# Reading an antibody interface on a bacterial zinc-binding protein

Our target is a zinc-binding protein from an Actinomycetes bacterium, possibly one domain of it: MIGVMPCSGACNVGQMSTKAVVESIRRRPGEIGFVCALGLPLQIPGIVKKAHENYTHHIAVNGCSVACATKALQSVGIEPEASLLVTEAICYEKNGDLTDETRLPELVDRVLAEVDAVATRRS

Our starting binder is an antibody Fv with these heavy-chain and light-chain sequences: VH: QVQLQQPGAELVKPGASVKMSCKASGYTSPINLMTWVKQRPGQGLEWIGDIMTRTGTTNYNEKFKSKATLTVDTSSSTAYMQLRSLTSEDSAVYYCARVDYPRDPSEPKKEYWGQGTSVTVSS VL: DIVLTQSPVSLAVSLGQRATISCRASESISDDDKGRFYWYQQKPGQAPKLLIYRISELASGIPARFSGSGSRTDFTLTIHPVEADDVATYYCQQSDEDYTTFGGGTKLEIK

Co-folded model of the target and the binder:
Amino acid sequence: MIGVMPCSGACNVGQMSTKAVVESIRRRPGEIGFVCALGLPLQIPGIVKKAHENYTHHIAVNGCSVACATKALQSVGIEPEASLLVTEAICYEKNGDLTDETRLPELVDRVLAEVDAVATRRS
Amino acid sequence: QVQLQQPGAELVKPGASVKMSCKASGYTSPINLMTWVKQRPGQGLEWIGDIMTRTGTTNYNEKFKSKATLTVDTSSSTAYMQLRSLTSEDSAVYYCARVDYPRDPSEPKKEYWGQGTSVTVSS
Amino acid sequence: DIVLTQSPVSLAVSLGQRATISCRASESISDDDKGRFYWYQQKPGQAPKLLIYRISELASGIPARFSGSGSRTDFTLTIHPVEADDVATYYCQQSDEDYTTFGGGTKLEIK
Repeated sequence: MIGVMPCSGACNVGQMSTKAVVESIRRRPGEIGFVCALGLPLQIPGIVKKAHENYTHHIAVNGCSVACATKALQSVGIEPEASLLVTEAICYEKNGDLTDETRLPELVDRVLAEVDAVATRRS
Repeated sequence: QVQLQQPGAELVKPGASVKMSCKASGYTSPINLMTWVKQRPGQGLEWIGDIMTRTGTTNYNEKFKSKATLTVDTSSSTAYMQLRSLTSEDSAVYYCARVDYPRDPSEPKKEYWGQGTSVTVSS
Repeated sequence: DIVLTQSPVSLAVSLGQRATISCRASESISDDDKGRFYWYQQKPGQAPKLLIYRISELASGIPARFSGSGSRTDFTLTIHPVEADDVATYYCQQSDEDYTTFGGGTKLEIK
């Protein structure tokens, strides 16, 4: 199972990252897990255990160049196999509209393509 | 190779407190957690709680929240458990166990156990 | 919290035969939590030893005669063929994000 961590950010691209990961899980049942963004930097033991033990590979889906999802994984000793940046992956500008889902279907396709690529490299 | 050293026995009086150590020696992963487990004579294993040794962040079994306090001293690589308000029900062997997470998540976790501390609460 | 119920409480098995130990969870364990389901062996006077993680993966140094299987609420540890060194008590364990539970244990003896 591949663990995918979205950005929980207070912007359009951060919210889209979460929504895209959730949709990717729906489309790949049993293959993708959601990595909790807040519990990792807080080092909540059960969440750290899950992040390390449930997943053989990790993908970060960052909203913007701050790369919070990547840094959160790194804070507990996990190097993501891939780090996506939503603004670059779908060529879309960060803004403050939390309901902006304009290119969400394209982002879902990008996340799934990365999941499939990681699975192929490890098989 | 990690080794965990626990004191072999503690004889204590009812109503007192006891603080027992679990000292790690050998190379240790920067991301690791310590688990504490209780076992009464002739009984099964009972989880007390976990502690992240880097941050001291804890997660307790609700049954033990009022009984046990987990701490770490990172400078000496030692985890501690304090049991308070001791009764005969607290007479048991107490194990510490350490989980080390490798940098490569495809590698298996490493798990080490101490030999246990036998606590006897004298009547 | 998830309660783990092991059966049988004890069993006696002849050398070379198959031992089967069951662990039933009070709630279904999702695919997202399967990585935190374990089997432990504990010999008298010793600390527990990890046998199996992720339901079915052998821990380092554990012989292939141990195997684990199961899903949702029903999990099984199988030992085949049973050897004299296998006399011990066996525990299942699961974790979620905030709680860890052991089964009650199953004592294996040689008949």

The site is largely helical and runs from target L42 to T56, with target S75 and V76 alongside. At one end, heavy-chain CDR-H2 lies against target Q43, P45 and V48. Further along, CDR-H3 and the light-chain loops meet a more polar surface made of target K49, K50, H52, E53 and N54.

Every structure and outcome you will meet here is a computer prediction, and none has been tested in the laboratory. Residues are numbered sequentially along each chain, not by an antibody scheme. Each trial mutates the best design so far, which we call the reference, and is judged against it.

## 1. Light-chain Y38K

We begin in CDR-L1 with light-chain Y38K, which is predicted to leave binding about the same. The tyrosine hydrogen-bonds to target E53. The lysine forms a salt bridge with that glutamate, but also sits close to the like charge of target K49.

Elsewhere, light-chain R36 gains packing against target N54, while heavy-chain K109 loses its own salt bridge to target E53 and heavy-chain P105 loses its packing on target T56. The gains and losses plausibly cancel, so we stay with the starting design.

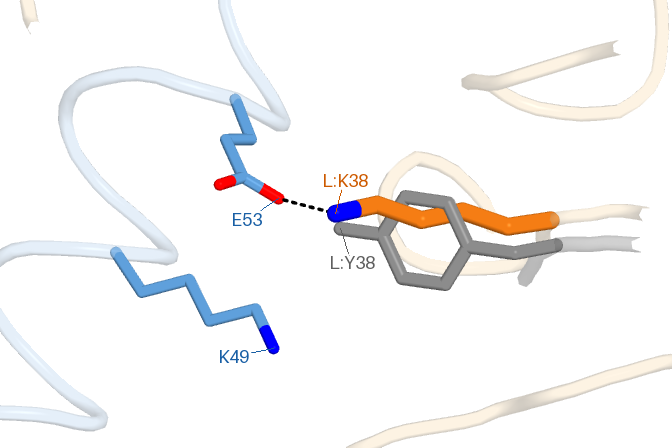
Light-chain Y38K beside target K49 and E53, with the old side chain in gray, the new one in orange and target residues in blue. Only one of the repeated predictions is pictured each time, with dashes for its possible hydrogen bonds; a bond that most other predictions lack is treated as absent in the text.

## 2. Heavy-chain M52Y

Heavy-chain M52Y, in CDR-H2, is predicted to impair binding. The methionine nestles against target Q43, P45 and V48, and with tyrosine there the complex cannot be placed reliably. We have no new contacts to read, but a reasonable inference is that this patch suits a flexible hydrophobic side chain better than a broad, rigid ring. Methionine stays.

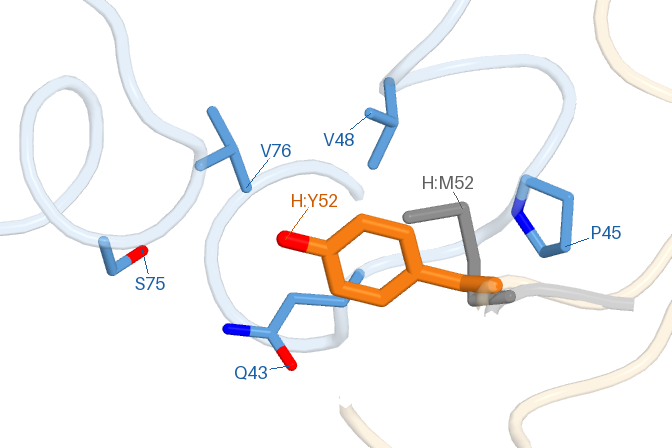
Heavy-chain M52Y with target Q43, P45, V48, S75 and V76.

## 3. Heavy-chain D50N

In the same loop, heavy-chain D50N makes little difference to predicted binding. The aspartate rests against target P45 and forms a salt bridge with target K49. Asparagine, nearly the same shape but neutral, keeps the packing and gives up the bridge. That suggests the charge contributes little here. The reference is unchanged.

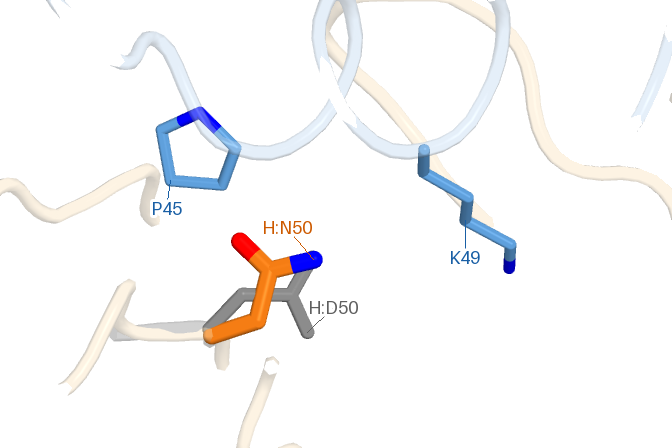
Heavy-chain D50N with target P45 and K49.

## 4. Heavy-chain Y101K / light-chain R54Q

Next comes a pair, heavy-chain Y101K/light-chain R54Q, which is predicted to impair binding severely. In the reference, the CDR-H3 tyrosine lies against target K49, H52 and E53 and hydrogen-bonds to that glutamate. The CDR-L2 arginine bonds to the backbone of the same target residue.

The variant yields no trustworthy arrangement of the complex. Both mutations alter residues that hold target E53, which may explain the size of the loss, but we cannot divide the blame. We keep neither.

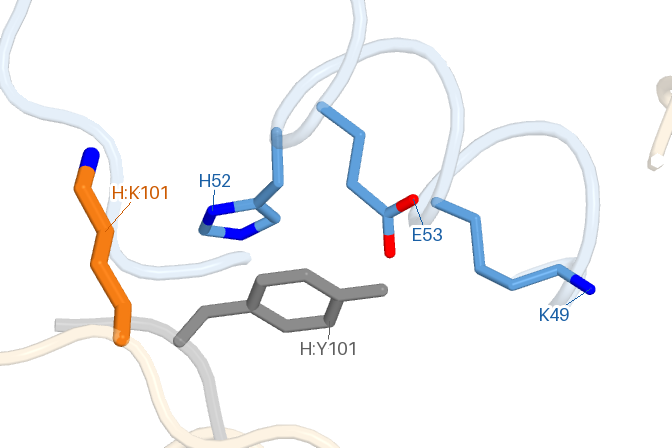
Heavy-chain Y101K with target K49, H52 and E53, the variant laid onto the earlier design's pose.

## 5. Light-chain E97Y

With light-chain E97Y, in CDR-L3, the prediction is impaired binding. The glutamate leans on target I47 and K50 and pairs with the lysine's positive charge. With tyrosine, the position of the antibody becomes uncertain. Losing the salt bridge, adding bulk, or both could be responsible. We retain the glutamate.

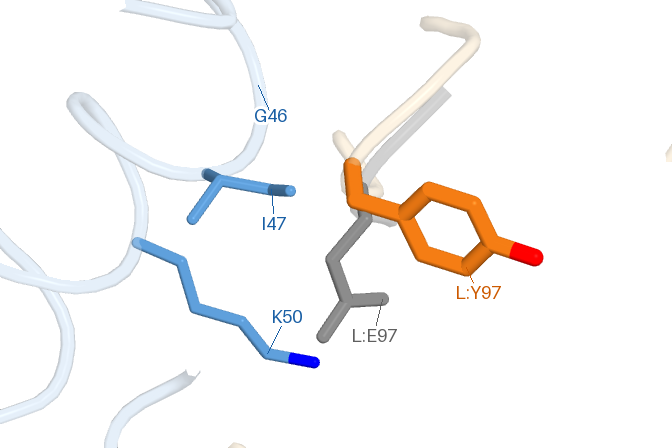
Light-chain E97Y with target G46, I47 and K50.

## 6. Heavy-chain Y101D / light-chain D32L

Heavy-chain Y101D/light-chain D32L is predicted to impair binding sharply. The first mutation replaces the ring lying on target K49, H52 and E53 with a short acid. The second puts a hydrophobic side chain on a CDR-L1 residue whose backbone hydrogen-bonds to target N54.

No dependable pose emerges. Leucine could in principle keep a backbone bond, whereas aspartate cannot supply a ring's surface. That makes the tyrosine a natural suspect, though this pair cannot prove it. Both mutations are dropped.

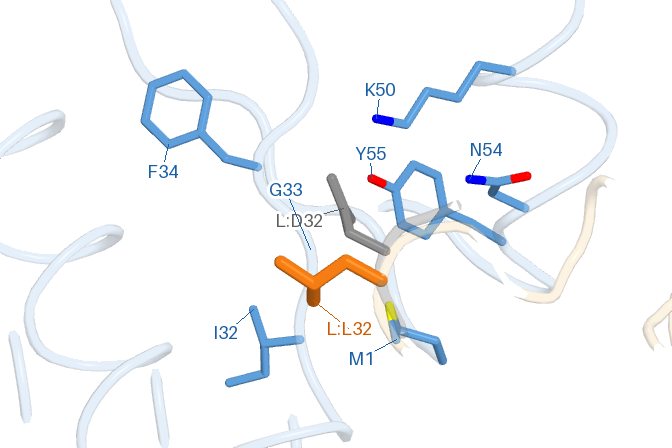
Light-chain D32L with target M1, I32, G33, F34, K50, N54 and Y55.

## 7. Heavy-chain R54Q

Back in CDR-H2, heavy-chain R54Q is predicted to improve binding. The arginine reaches to the backbone of target S75. The shorter, neutral glutamine hydrogen-bonds to target Q43 instead, while heavy-chain L33 loses its packing against target K49.

Why might that trade pay? Target Q43 already touches heavy-chain M52, T55 and T57, so the new bond may help settle a loop that is gathered around it. This variant becomes the reference.

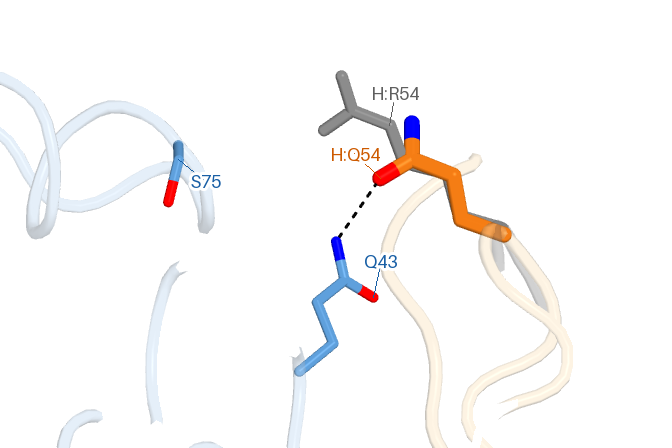
Heavy-chain R54Q with target Q43 and S75.

## 8. Heavy-chain K109A / light-chain D33N

Against our new reference, heavy-chain K109A/light-chain D33N is predicted to impair binding. The CDR-H3 lysine forms a salt bridge with target E53, and the CDR-L1 aspartate forms one with target K50. After the mutations, the alanine makes no lasting contact and the asparagine only grazes target K50 and N54. Heavy-chain Y101 also loses the packing it has against target V48 in the reference.

Lost charge pairing is a likely explanation, although we cannot say which mutation matters more. Neither goes forward.

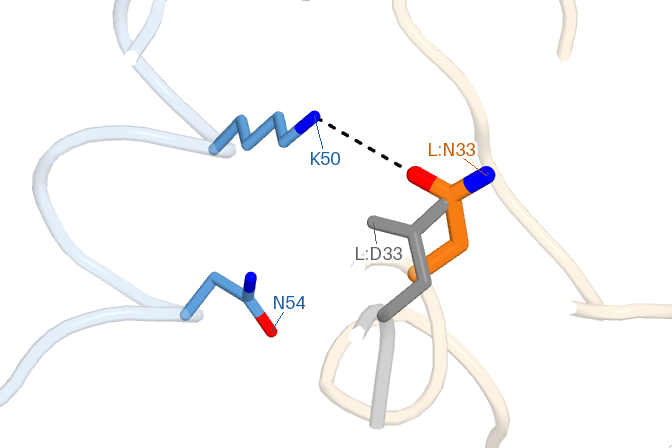
Light-chain D33N with target K50 and N54.

## 9. Light-chain I55V

Light-chain I55V, in CDR-L2, leaves predicted binding essentially unchanged. Neither isoleucine nor valine is in steady contact with the target, so trimming one carbon has little to act on at the interface. We keep the isoleucine.

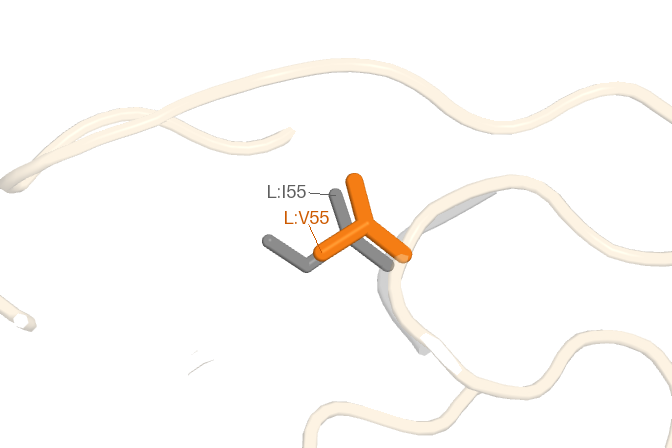
Light-chain I55V, with no target residue near enough to be drawn.

## 10. Heavy-chain R103P / light-chain D33N

Now take heavy-chain R103P/light-chain D33N, a combination predicted to impair binding. In CDR-H3, the arginine only brushes target H52, and the proline brushes target G77, I78 and E79 instead. The light-chain mutation again removes the salt bridge to target K50, this time leaving no stable contact. Heavy-chain K109 gains packing on target E53, but heavy-chain Y101 again loses target V48.

Both pairs containing D33N fare poorly, which points toward that aspartate being useful. Still, it is never changed alone, and proline could also distort CDR-H3. The reference stands.

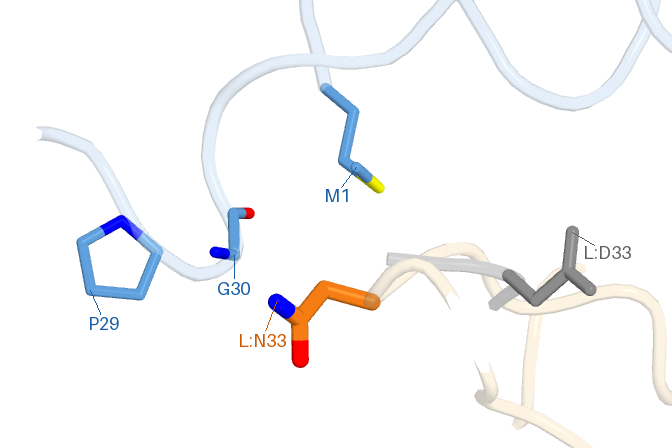
Light-chain D33N with target M1, P29 and G30, the old binder laid onto the new pose.

## 11. Heavy-chain Y101D

On its own, heavy-chain Y101D is predicted to impair binding severely. In the current reference the tyrosine covers target V48, H52 and E53 and hydrogen-bonds to the glutamate. With aspartate, no convincing complex is found.

Here we can assign the loss to one position. An acid beside target E53 may be repelled, but the pair containing the oppositely charged lysine also does very badly. The inference that fits both is that this surface favors the ring's broad packing together with its hydrogen bond. Tyrosine stays.

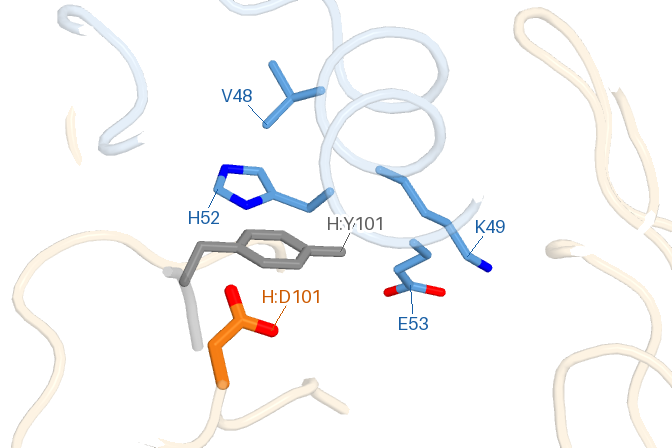
Heavy-chain Y101D with target V48, K49, H52 and E53, the variant laid onto the earlier design's pose.

## 12. Heavy-chain P102K / light-chain R36L

Heavy-chain P102K/light-chain R36L is predicted to improve binding. At the CDR-H3 position, proline and lysine alike only skim target H52 and G77. In CDR-L1, the arginine scarcely reaches target N54 in the reference, whereas leucine settles against target K50, E53 and N54.

Other heavy-chain contacts shift too. L33 regains target K49, T57 gains target P45 and R103 gains target G77, while P105 loses its packing on target T56.

Leucine can lie along the carbon portions of long polar side chains, and it removes a positive charge from the neighborhood of target K50. That is an appealing explanation, but replacing proline may also let CDR-H3 adjust, so the credit belongs to the pair. Both mutations enter the reference.

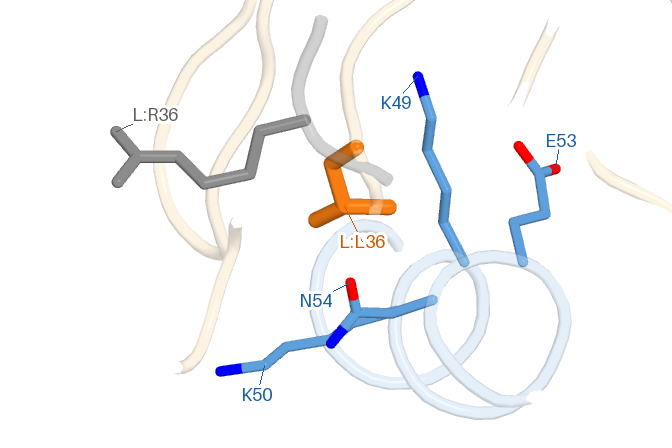
Light-chain R36L with target K49, K50, E53 and N54.

## 13. Heavy-chain I31P / light-chain S95T

For heavy-chain I31P/light-chain S95T, binding is predicted to be impaired. In CDR-H1, proline touches target V76 just as isoleucine does. In CDR-L3, the serine hydrogen-bonds to target K49 in the reference, while threonine merely rests against it. Heavy-chain R103 also loses its packing on target G77.

The missing hydrogen bond could account for the loss, but so could proline's constraint on the backbone. We take neither mutation.

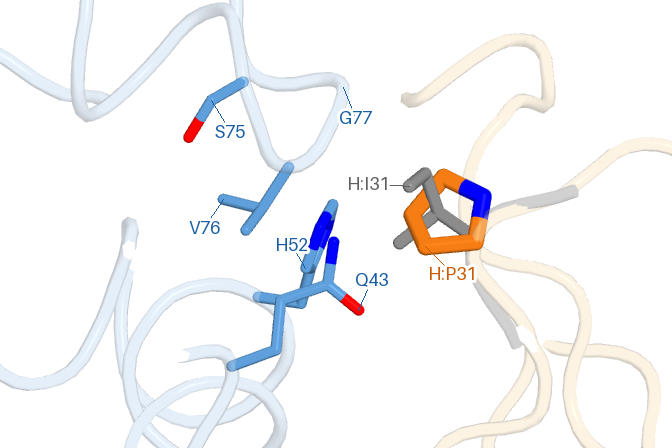
Heavy-chain I31P with target Q43, H52, S75, V76 and G77.

## 14. Heavy-chain P105I

Heavy-chain P105I, in CDR-H3, has no clear effect on predicted binding. Proline makes only glancing contact with target T56, and isoleucine sits more firmly against it. Meanwhile heavy-chain R103 gives up its packing on target G77. One peripheral contact seems to replace another, and we keep the proline.

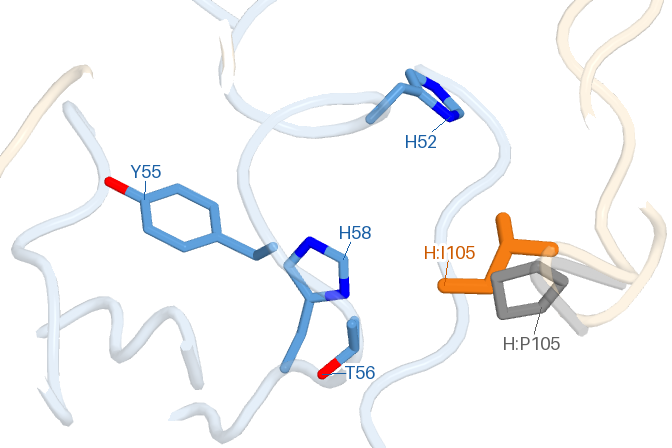
Heavy-chain P105I with target H52, Y55, T56 and H58.

## What this target asks of a binder

The best design is the one from trial 12, carrying heavy-chain R54Q/P102K and light-chain R36L: VH: QVQLQQPGAELVKPGASVKMSCKASGYTSPINLMTWVKQRPGQGLEWIGDIMTQTGTTNYNEKFKSKATLTVDTSSSTAYMQLRSLTSEDSAVYYCARVDYKRDPSEPKKEYWGQGTSVTVSS VL: DIVLTQSPVSLAVSLGQRATISCRASESISDDDKGLFYWYQQKPGQAPKLLIYRISELASGIPARFSGSGSRTDFTLTIHPVEADDVATYYCQQSDEDYTTFGGGTKLEIK

Its interface is modelled with confidence, and it is predicted to bind far better than the starting design.

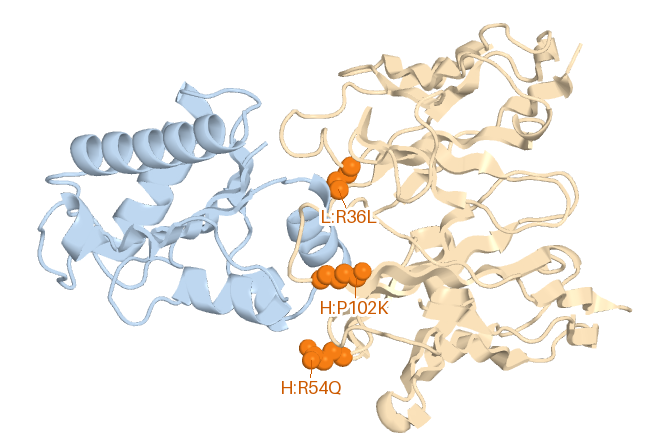
The whole final complex, with the target in pale blue, the binder in pale orange and the side chains that differ from the start as orange spheres.

So what do the predictions favor? At the center, they favor heavy-chain Y101, an aromatic ring that covers target V48 and H52 and hydrogen-bonds to target E53. Around target Q43 and P45, they favor a flexible hydrophobic residue, heavy-chain M52, with a neutral hydrogen-bonding partner, heavy-chain Q54, nearby.

At the charged end, they favor an acid facing target K50 at light-chain E97, and probably at light-chain D33. Light-chain L36 adds hydrophobic packing there, with its benefit seen only alongside heavy-chain K102. Heavy-chain K109 and light-chain R54 holding target E53, and light-chain S95 bonding to target K49, look worth keeping, though each is changed only as part of a pair.

The predictions argue against trading the central tyrosine for a charged residue, and against tyrosine at heavy-chain position 52 or light-chain position 97. They also caution against simply collecting salt bridges, since adding one with light-chain Y38K and removing one with heavy-chain D50N both leave predicted binding about where it was.